Researcher: The surface this nanobody covers, on a DUF4936 family protein from Pseudomonadota, is a helix bearing acidic and hydrophobic side chains, together with a nearby strand.

The target sequence is: MTDLYVYYRVARPRLTEARAAAAAVLDTMAASSGVTGTLHQRADDALTWMEVYRNIPDADPFLVTLDAAVDAAGLMACLDGERHVERFILCA

The starting nanobody is: QVQLVESGGRLVQTGGSLRLSCAASGDIFSILAMGWFRQAPGKEREFVAAIFWSDGSTYYADSVAGRFTISRDNAKNTVALQMNSLKPEDTAIYYCAAYRSTRSGGIKKYWGQGTQVTVSS

Folding the sequences together gives this model.
């Protein structure tokens, strides 16, 4: 079981578009994988967002599908800088 | 670095069939998956199909499920997309994609140059 943490900074002029794109990504992943993600903003920076996906059975197909959903939603065009993806597993 | 070369795009009639091919070269040993995306004029690029290297499992967009089949030849590092029952709405530039794992646990995606598929009525 893998948890994914995906974070990026939104370009301020595209905030409305970014919110719609991120929502579309979360909806796509819930529909395709059954994993419901949550969207967070950094407490001290409202333009830094994190998507959290928990309890992923097979991270590799999930990551590929997630990348496709991001591309389809146009999220990258709304960002200031890079999108980061990190995988975590539960400590024993 | 991964290089991807597509081939097989051409003009076909509605209801026809077409087979696209994509050959991968370079740093191919950590490829997780390969697949196909397409972009029609005035539209965003959309996912078509993917095949995973580890177990050969396949995934298809709803719009092509049952009509398109993705397959691979690991010995030649080639994936193919068999497209049957083609419709005018399948007209697009088809791009091969490859996904590699990164050291940080994410993925990196590589694109081919694209091959044009045109389906006439």
């Amino acid at each position: 079981m893998t948890d994914l943490y995906v974070y990026y900074r939104v370009a301020r002029p595209r905030l409305t578009e970014a919110r719609a794109a991120a929502a579309a990504v979360l909806d796509t992943m819930a529909a395709s994988s059954g994993v419901t993600g949550t969207l967070h903003q950094r407490a001290d920076d409202a333009l830094t967002w994190m998507e959290v996906y928990r309890n992923i059975p097979d991270a590799d197909p999930f990551l590929v599908t997630l990348d496709a959903a991001v591309d389809a939603a146009g999220l990258m065009a709304c960002l200031d800088g890079e999108r980061h993806v990190e995988r975590f597993i539960l400590c024993a | 670095q991964v290089q991807l070369v597509e081939s097989g795009g051409r003009l076909v009639q509605t209801g026809g069939s077409l087979r696209l091919s994509c050959a991968a070269s370079g740093d191919i040993f950590s490829i997780l998956a390969m697949g196909w995306f397409r972009q029609a004029p005035g539209k965003e690029r959309e996912f078509v199909a993917a095949i995973f290297w580890s177990d050969g499992s396949t995934y298809y967009a709803d719009s092509v499920a049952g009509r398109f089949t993705i397959s691979r030849d690991n010995a030649k590092n080639t994936v193919a997309l068999q497209m049957n029952s083609l419709k005018p709405e399948d007209t697009a530039i088809y791009y091969c994609a490859a996904y590699r794992s990164t050291r940080s646990g994410g993925i990196k995606k590589y694109w081919g140059q694209g091959t044009q598929v045109t389906v006439s009525s």

How do they meet?

Modeller: Every structure and effect on binding here is a computed judgement of the interface, not a measurement. Numbering runs sequentially along each chain, with no antibody scheme. The binder's three CDR loops and framework lie against the target helix from Asp60 to Ala68, while CDR3 also reaches the strand at target Arg87.

Researcher: What does Tyr99→Arg do in the binder's CDR3?

Modeller: It is predicted to bind worse. Tyr99 rests against target Val64 and Asp67 and hydrogen-bonds to the latter. Arginine might seem suited to an aspartate, but this variant has no reliable placement.

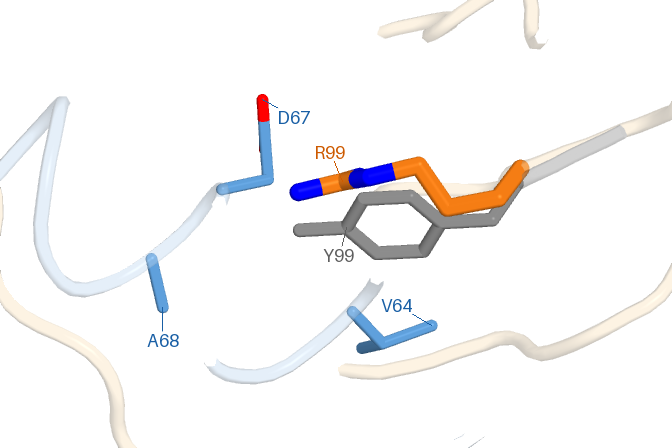
Tyr99→Arg, with the variant overlaid on the earlier pose, shows the old side chain in gray, the new in orange, and target Val64, Asp67 and Ala68 in blue. The close-ups each come from a single predicted structure, whose polar contacts are dashed; the discussion ignores those that don't recur across predictions.

Researcher: And Tyr99→Lys with Ser104→Asn, also in CDR3?

Modeller: Predicted binding is reduced, so the starting design remains the template, the one we build on. Ser104 only grazes target Val85, and the new pose is uncertain. Both steps suggest that a positive charge cannot substitute for the ring at position 99.

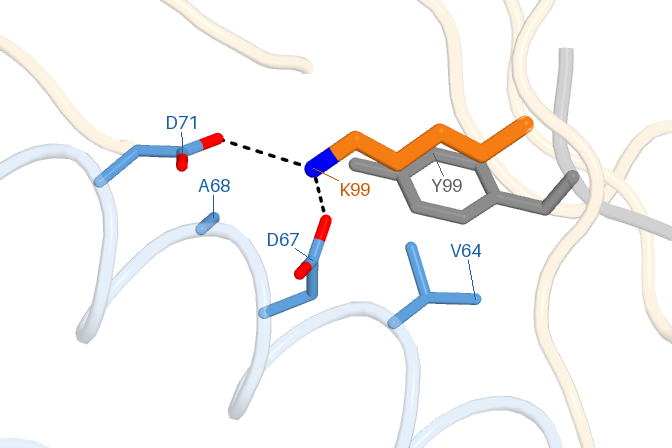
Tyr99→Lys is shown with target Val64, Asp67, Ala68 and Asp71.

Researcher: What about Leu32→Ile in CDR1, Phe52→Val in CDR2 and Ser104→Thr?

Modeller: This is predicted to bind far better and becomes the template. Ile32 still meets target Asp60, and Val52 keeps the contacts with target Asp60, Pro61 and Val64. Thr104 now engages the target strand, hydrogen-bonding to the Val85 backbone, resting against Glu86 and pairing backbone to backbone with Arg87.

The pose shifts: binder Tyr59 reaches target Thr65, binder Phe37 leaves target Ala68, and binder Tyr99 loses its hydrogen bond. A smaller residue at 52 may let CDR3 settle against the strand, but no mutation can be credited alone.

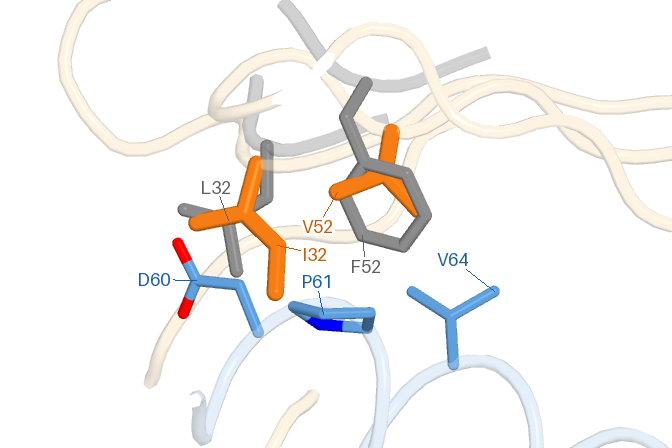
Phe52→Val and Leu32→Ile are shown with target Asp60, Pro61 and Val64.

Researcher: How about Val52→Met with Gly106→Leu and Ile107→Arg in CDR3?

Modeller: The combination is predicted to be very damaging. In the template, Val52 sits against the helix, Gly106 skims target Leu63 and Val85, and Ile107 covers target Leu63 and Asp67. The variant cannot be placed with confidence, so excess bulk or a charge beside that leucine are only possible causes.

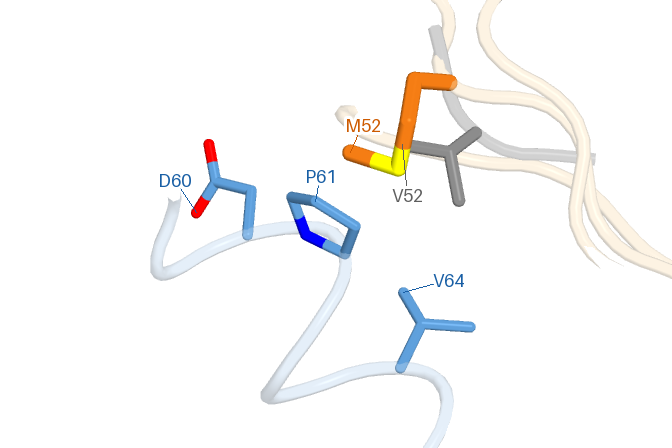
Val52→Met is shown with target Asp60, Pro61 and Val64.

Researcher: What happens with Tyr59→Asn in CDR2 and Ser101→Arg in CDR3?

Modeller: Predicted binding is improved, and both join the template. Asn59 keeps the contact with target Thr65 and adds a hydrogen bond to it. Where Ser101 has no stable partner, Arg101 forms a salt bridge with target Asp60, though near the like charge of target Arg87. Binder Phe47 and Asp55 also gain contacts with target Asp71 and Pro61, respectively. Either new polar pairing could contribute.

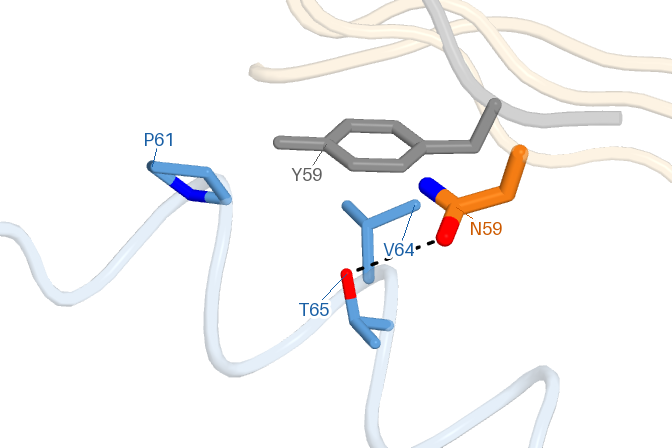
Tyr59→Asn is shown with target Pro61, Val64 and Thr65.

Researcher: And Gly106→Met by itself?

Modeller: It is predicted to bind far worse. Methionine reaches target Glu86, but binder Thr104 loses its hydrogen bond to target Val85, and binder Asn59 and Tyr99 lose some packing against the helix. Despite gains elsewhere, including Tyr99's restored hydrogen bond, a side chain here seems to disturb the loop's fit.

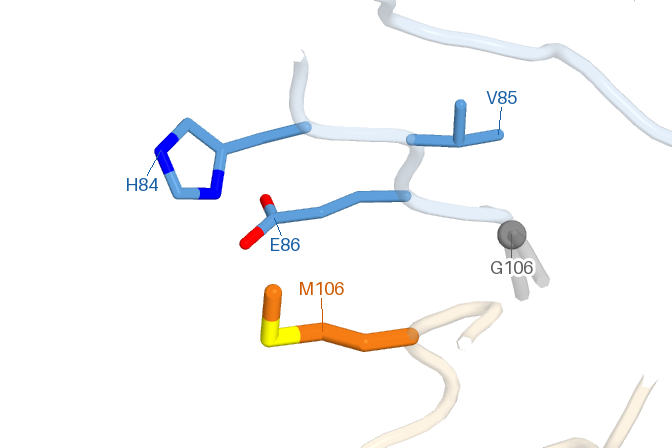
Gly106→Met is shown with target His84, Val85 and Glu86, with the old binder overlaid on the new pose.

Researcher: What of Ser54→Gln and Asn59→Lys in CDR2, with Gly106→Ser?

Modeller: Predicted binding is greatly reduced. Position 54 stays marginal. Lys59 trades the hydrogen bond with target Thr65 for contact with target Ala68. Ser106 hydrogen-bonds to target Glu86 and binder Ile107 pairs with the target Val85 backbone, yet binder Asp55 and Tyr99 leave target Pro61 and Val64. Gains on the strand may come at the helix's expense.

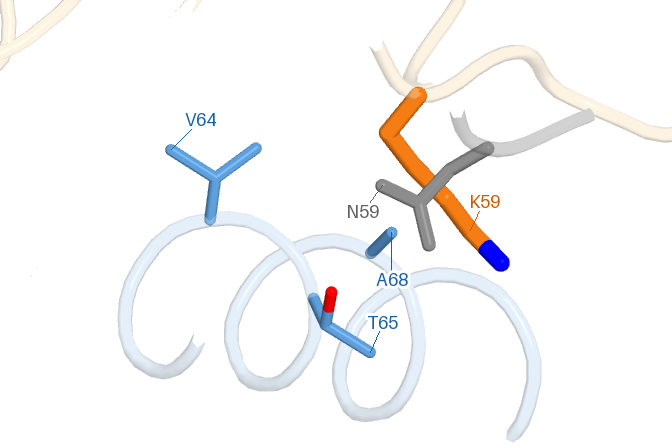
Asn59→Lys is shown with target Val64, Thr65 and Ala68.

Researcher: How do Ala33→Pro in CDR1, Ala50→Thr in CDR2 and Arg101→Val fare?

Modeller: Together they are predicted to be very harmful. Both alanines lightly brush target Val64, and valine cannot keep Arg101's salt bridge to target Asp60. Proline might also strain CDR1, but without a dependable pose the cause stays open.

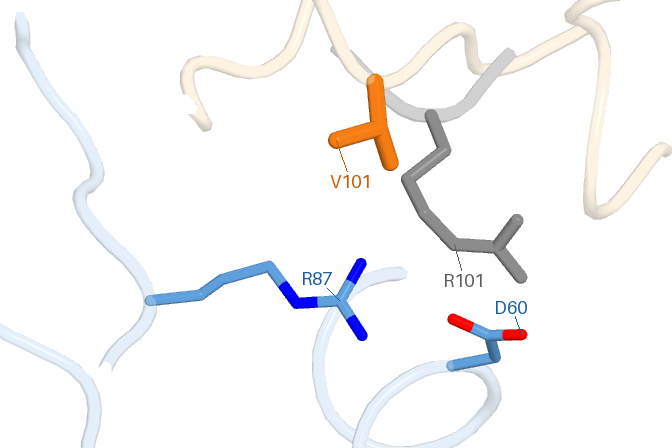
Arg101→Val is shown with target Asp60 and Arg87.

Researcher: What does Lys109→Arg do in CDR3?

Modeller: It is predicted to bind much worse. Arginine keeps lysine's salt bridge to target Asp67 and adds one to target Asp71. However, the binder's framework residue Phe47 loses its packing and backbone hydrogen bond with Asp71, and binder Asn59 loses packing against target Thr65. The larger charged group may displace contacts worth more than the extra bridge.

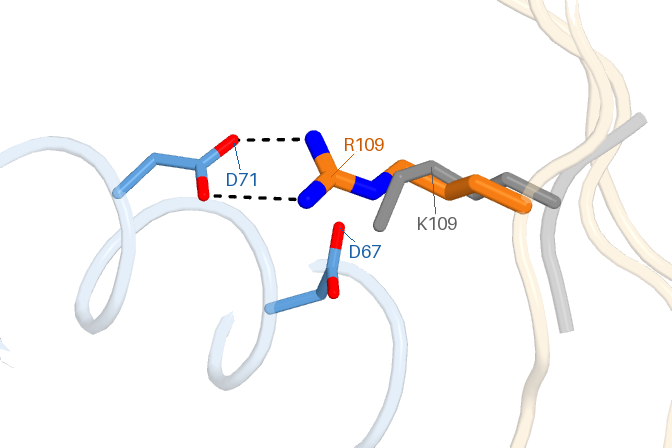
Lys109→Arg is shown with target Asp67 and Asp71.

Researcher: And Gly106→Val with Ile107→Gly?

Modeller: This step is predicted to be highly damaging. Val106 meets target Leu63, but Gly107 has no lasting contact where isoleucine covers target Leu63 and Asp67. Moving the hydrophobic side chain back one position apparently does not replace that cover, and losing Gly106 may carry its own cost.

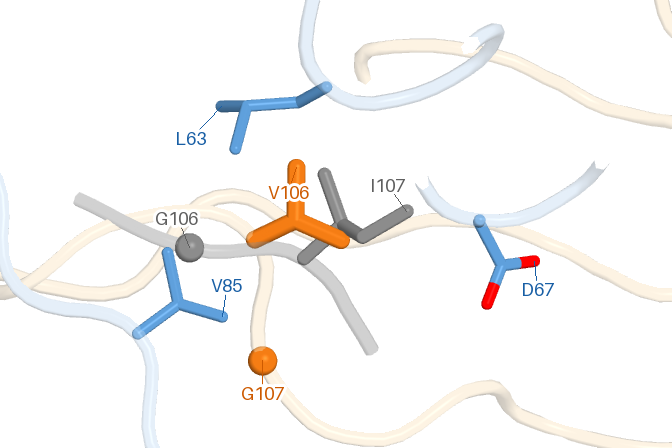
Gly106→Val and Ile107→Gly are shown with target Leu63, Asp67 and Val85.

Researcher: What about Ile107→Phe?

Modeller: It is predicted to be helpful and enters the template. Phenylalanine lies against the same target Leu63 and Asp67, and its broad ring plausibly covers them more fully. Binder Lys109 loses packing against Asp67 but keeps its salt bridge. Binder Tyr99 regains its hydrogen bond to Asp67, although that also happens in some unfavorable steps.

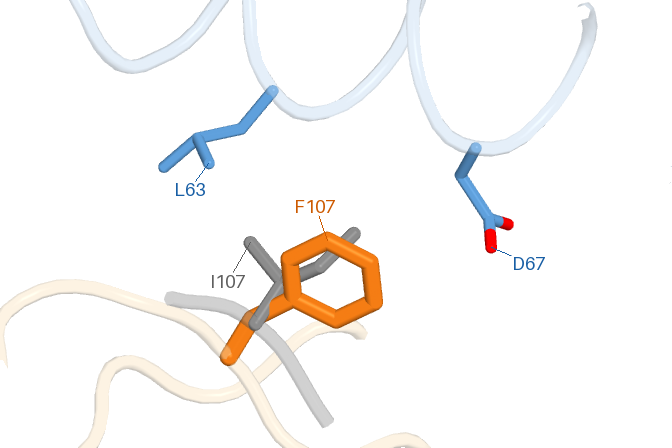
Ile107→Phe is shown with target Leu63 and Asp67.

Researcher: How does Val52→Ile compare?

Modeller: Predicted binding is sharply reduced. Isoleucine touches the same target Asp60, Pro61 and Val64, but binder Asp55 and Asn59 lose their packing against target Pro61 and Thr65. One extra carbon may be enough to prop CDR2 away from the helix.

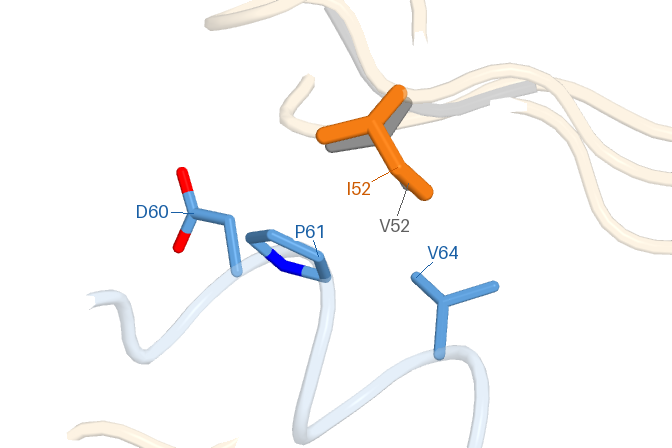
Val52→Ile is shown with target Asp60, Pro61 and Val64.

Researcher: What follows from Ile32→Ser with Thr104→Tyr and Gly105→His?

Modeller: That variant is predicted to bind far worse. Ser32 scarcely reaches target Asp60, Tyr104 loses threonine's hold on the strand, and His105, like the glycine, makes only glancing contact. Some helix packing disappears elsewhere too. Loosening both helix and strand probably explains it, though the mutations are not separated.

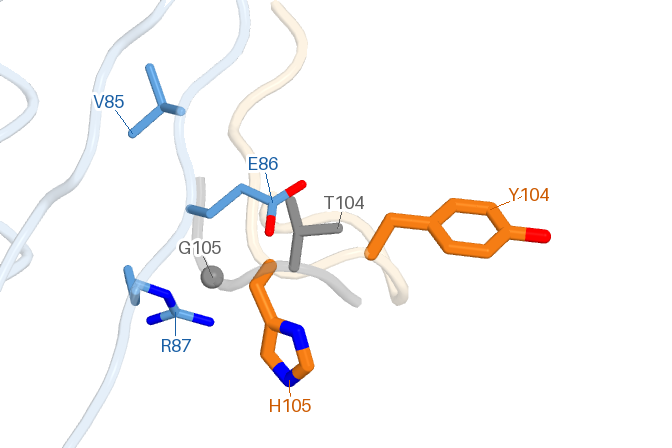
Thr104→Tyr and Gly105→His are shown with target Val85, Glu86 and Arg87.

Researcher: And Ser57→Tyr in CDR2 with Lys109→His?

Modeller: The pair is predicted to be very harmful. Tyr57 turns a faint contact with target Pro61 into a firm one and hydrogen-bonds to target Thr65, but binder Asp55 and Asn59 lose packing against those same residues. His109 offers target Asp67 a hydrogen bond in place of a salt bridge. Crowding, lost charge or both could be responsible.

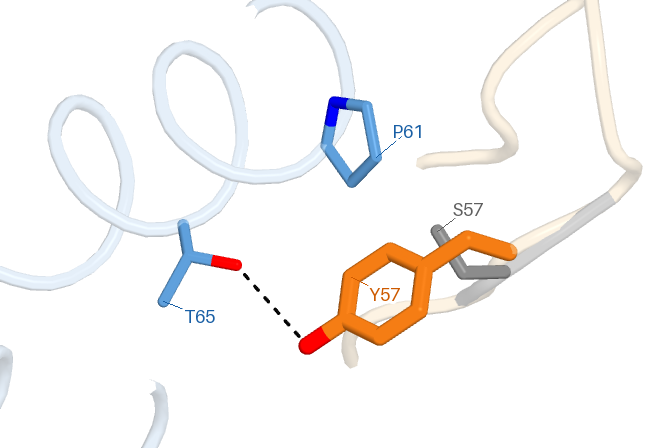
Ser57→Tyr is shown with target Pro61 and Thr65.

Researcher: What does Arg101→Gly do alone?

Modeller: Predicted binding is reduced. The salt bridge to target Asp60 goes, as does the like-charge approach to target Arg87, which gains a hydrogen bond with the binder's Gly105 backbone. The bridge seems to outweigh the repulsion, though glycine may also slacken the loop.

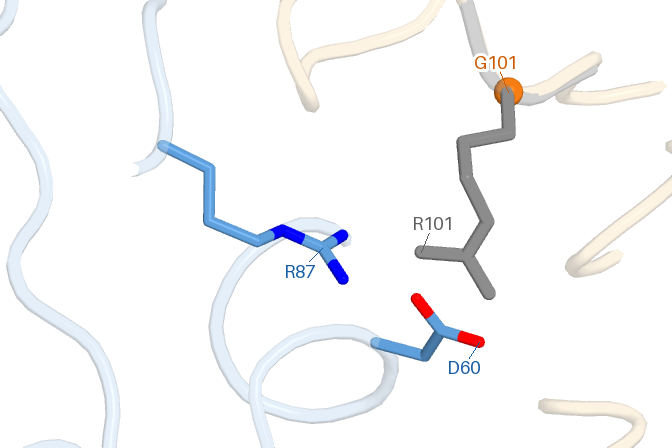
Arg101→Gly is shown with target Asp60 and Arg87.

Researcher: How about Val52→Ile, Asn59→Leu and Thr104→Val together?

Modeller: They are predicted to be strongly damaging. Ile52 loses target Asp60. Leu59 rests against target Val64 and Thr65 without asparagine's hydrogen bond, and Val104 keeps the backbone pairing but loses the bond to target Val85. Since Val52→Ile is very unfavorable alone, the cost of those missing bonds is unclear.

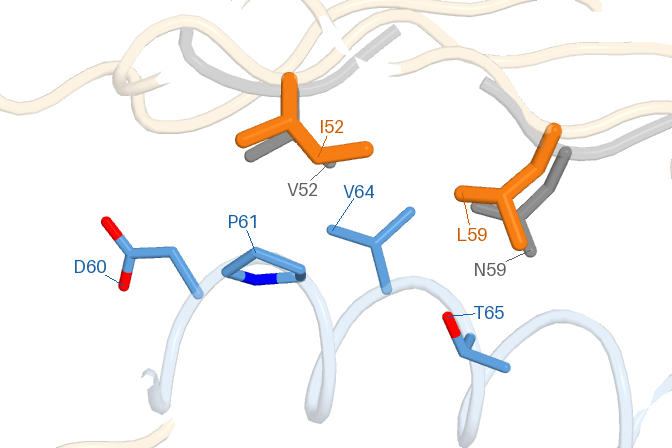
Val52→Ile and Asn59→Leu are shown with target Asp60, Pro61, Val64 and Thr65.

Researcher: And Thr104→Asn?

Modeller: Predicted binding is essentially unchanged, and the template keeps threonine. Asn104 lacks the hydrogen bond to target Val85 but retains contact with target Glu86 and backbone pairing with target Arg87. That suggests the Val85 bond is dispensable.

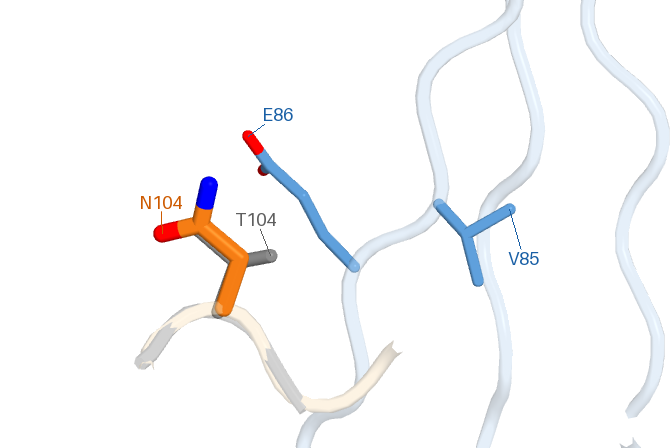
Thr104→Asn is shown with target Val85 and Glu86.

Researcher: What does Gly106→Met do now that Phe107 is its neighbor?

Modeller: It is again predicted to bind far worse. Methionine settles against target His84 and Glu86, while binder Thr104 loses its contacts from target Val85 through Arg87, including the backbone pairing. The added side chain appears to push that part of CDR3 off the strand.

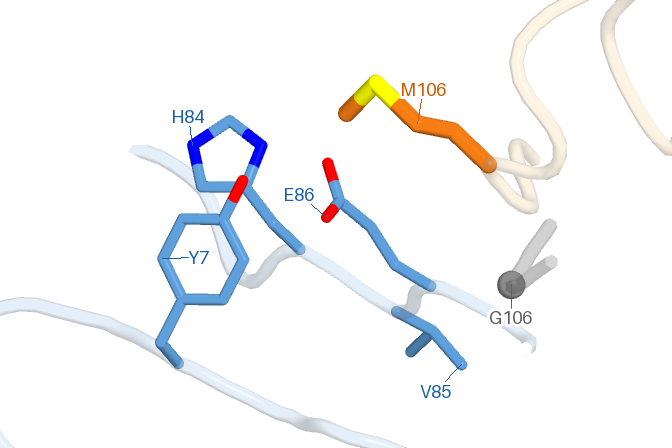
Gly106→Met is shown with target Tyr7, His84, Val85 and Glu86, with the old binder overlaid on the new pose.

Researcher: Which design comes out best overall?

Modeller: The one carrying Leu32→Ile, Phe52→Val, Tyr59→Asn, Ser101→Arg, Ser104→Thr and Ile107→Phe. It is predicted to bind far better than the start, with a confidently modelled interface.

Its sequence is: QVQLVESGGRLVQTGGSLRLSCAASGDIFSIIAMGWFRQAPGKEREFVAAIVWSDGSTNYADSVAGRFTISRDNAKNTVALQMNSLKPEDTAIYYCAAYRRTRTGGFKKYWGQGTQVTVSS

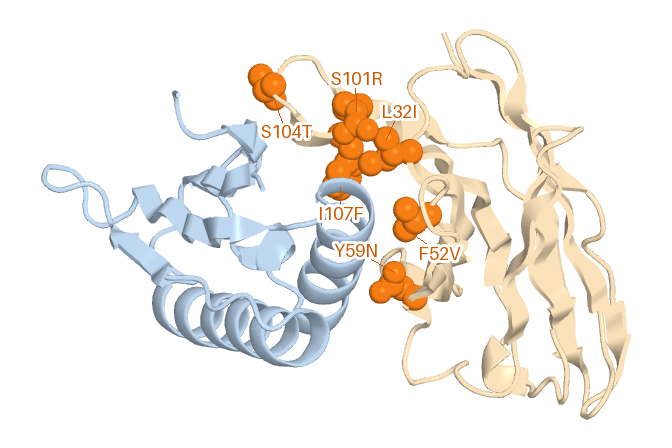
The whole final complex is shown with the target in pale blue, the binder in pale orange and the side chains that differ from the start as orange spheres.

Researcher: So what does this target want from a binder?

Modeller: The predictions favor closely fitted cover of the helix: a compact valine at binder position 52 over target Pro61 and Val64, and aromatic rings at 99 and 107 over target Leu63, Val64 and Asp67. Binder Ile32 and Phe47 flank these, at target Asp60 and at target Ala68 and Asp71, respectively.

Around that core, they favor binder Arg101 and Lys109 opposite target Asp60 and Asp67, with binder Asn59 hydrogen-bonding to target Thr65, though asparagine's contribution is never isolated. On the strand, they favor a small polar residue at binder position 104, threonine or asparagine, whose backbone pairs with target Arg87, and glycine at 106.

They argue against anything larger than valine at 52, a positive charge replacing the ring at 99, a side chain at 106, and arginine at 109. Across this surface, a new contact tends not to improve predicted binding when it unseats its neighbors.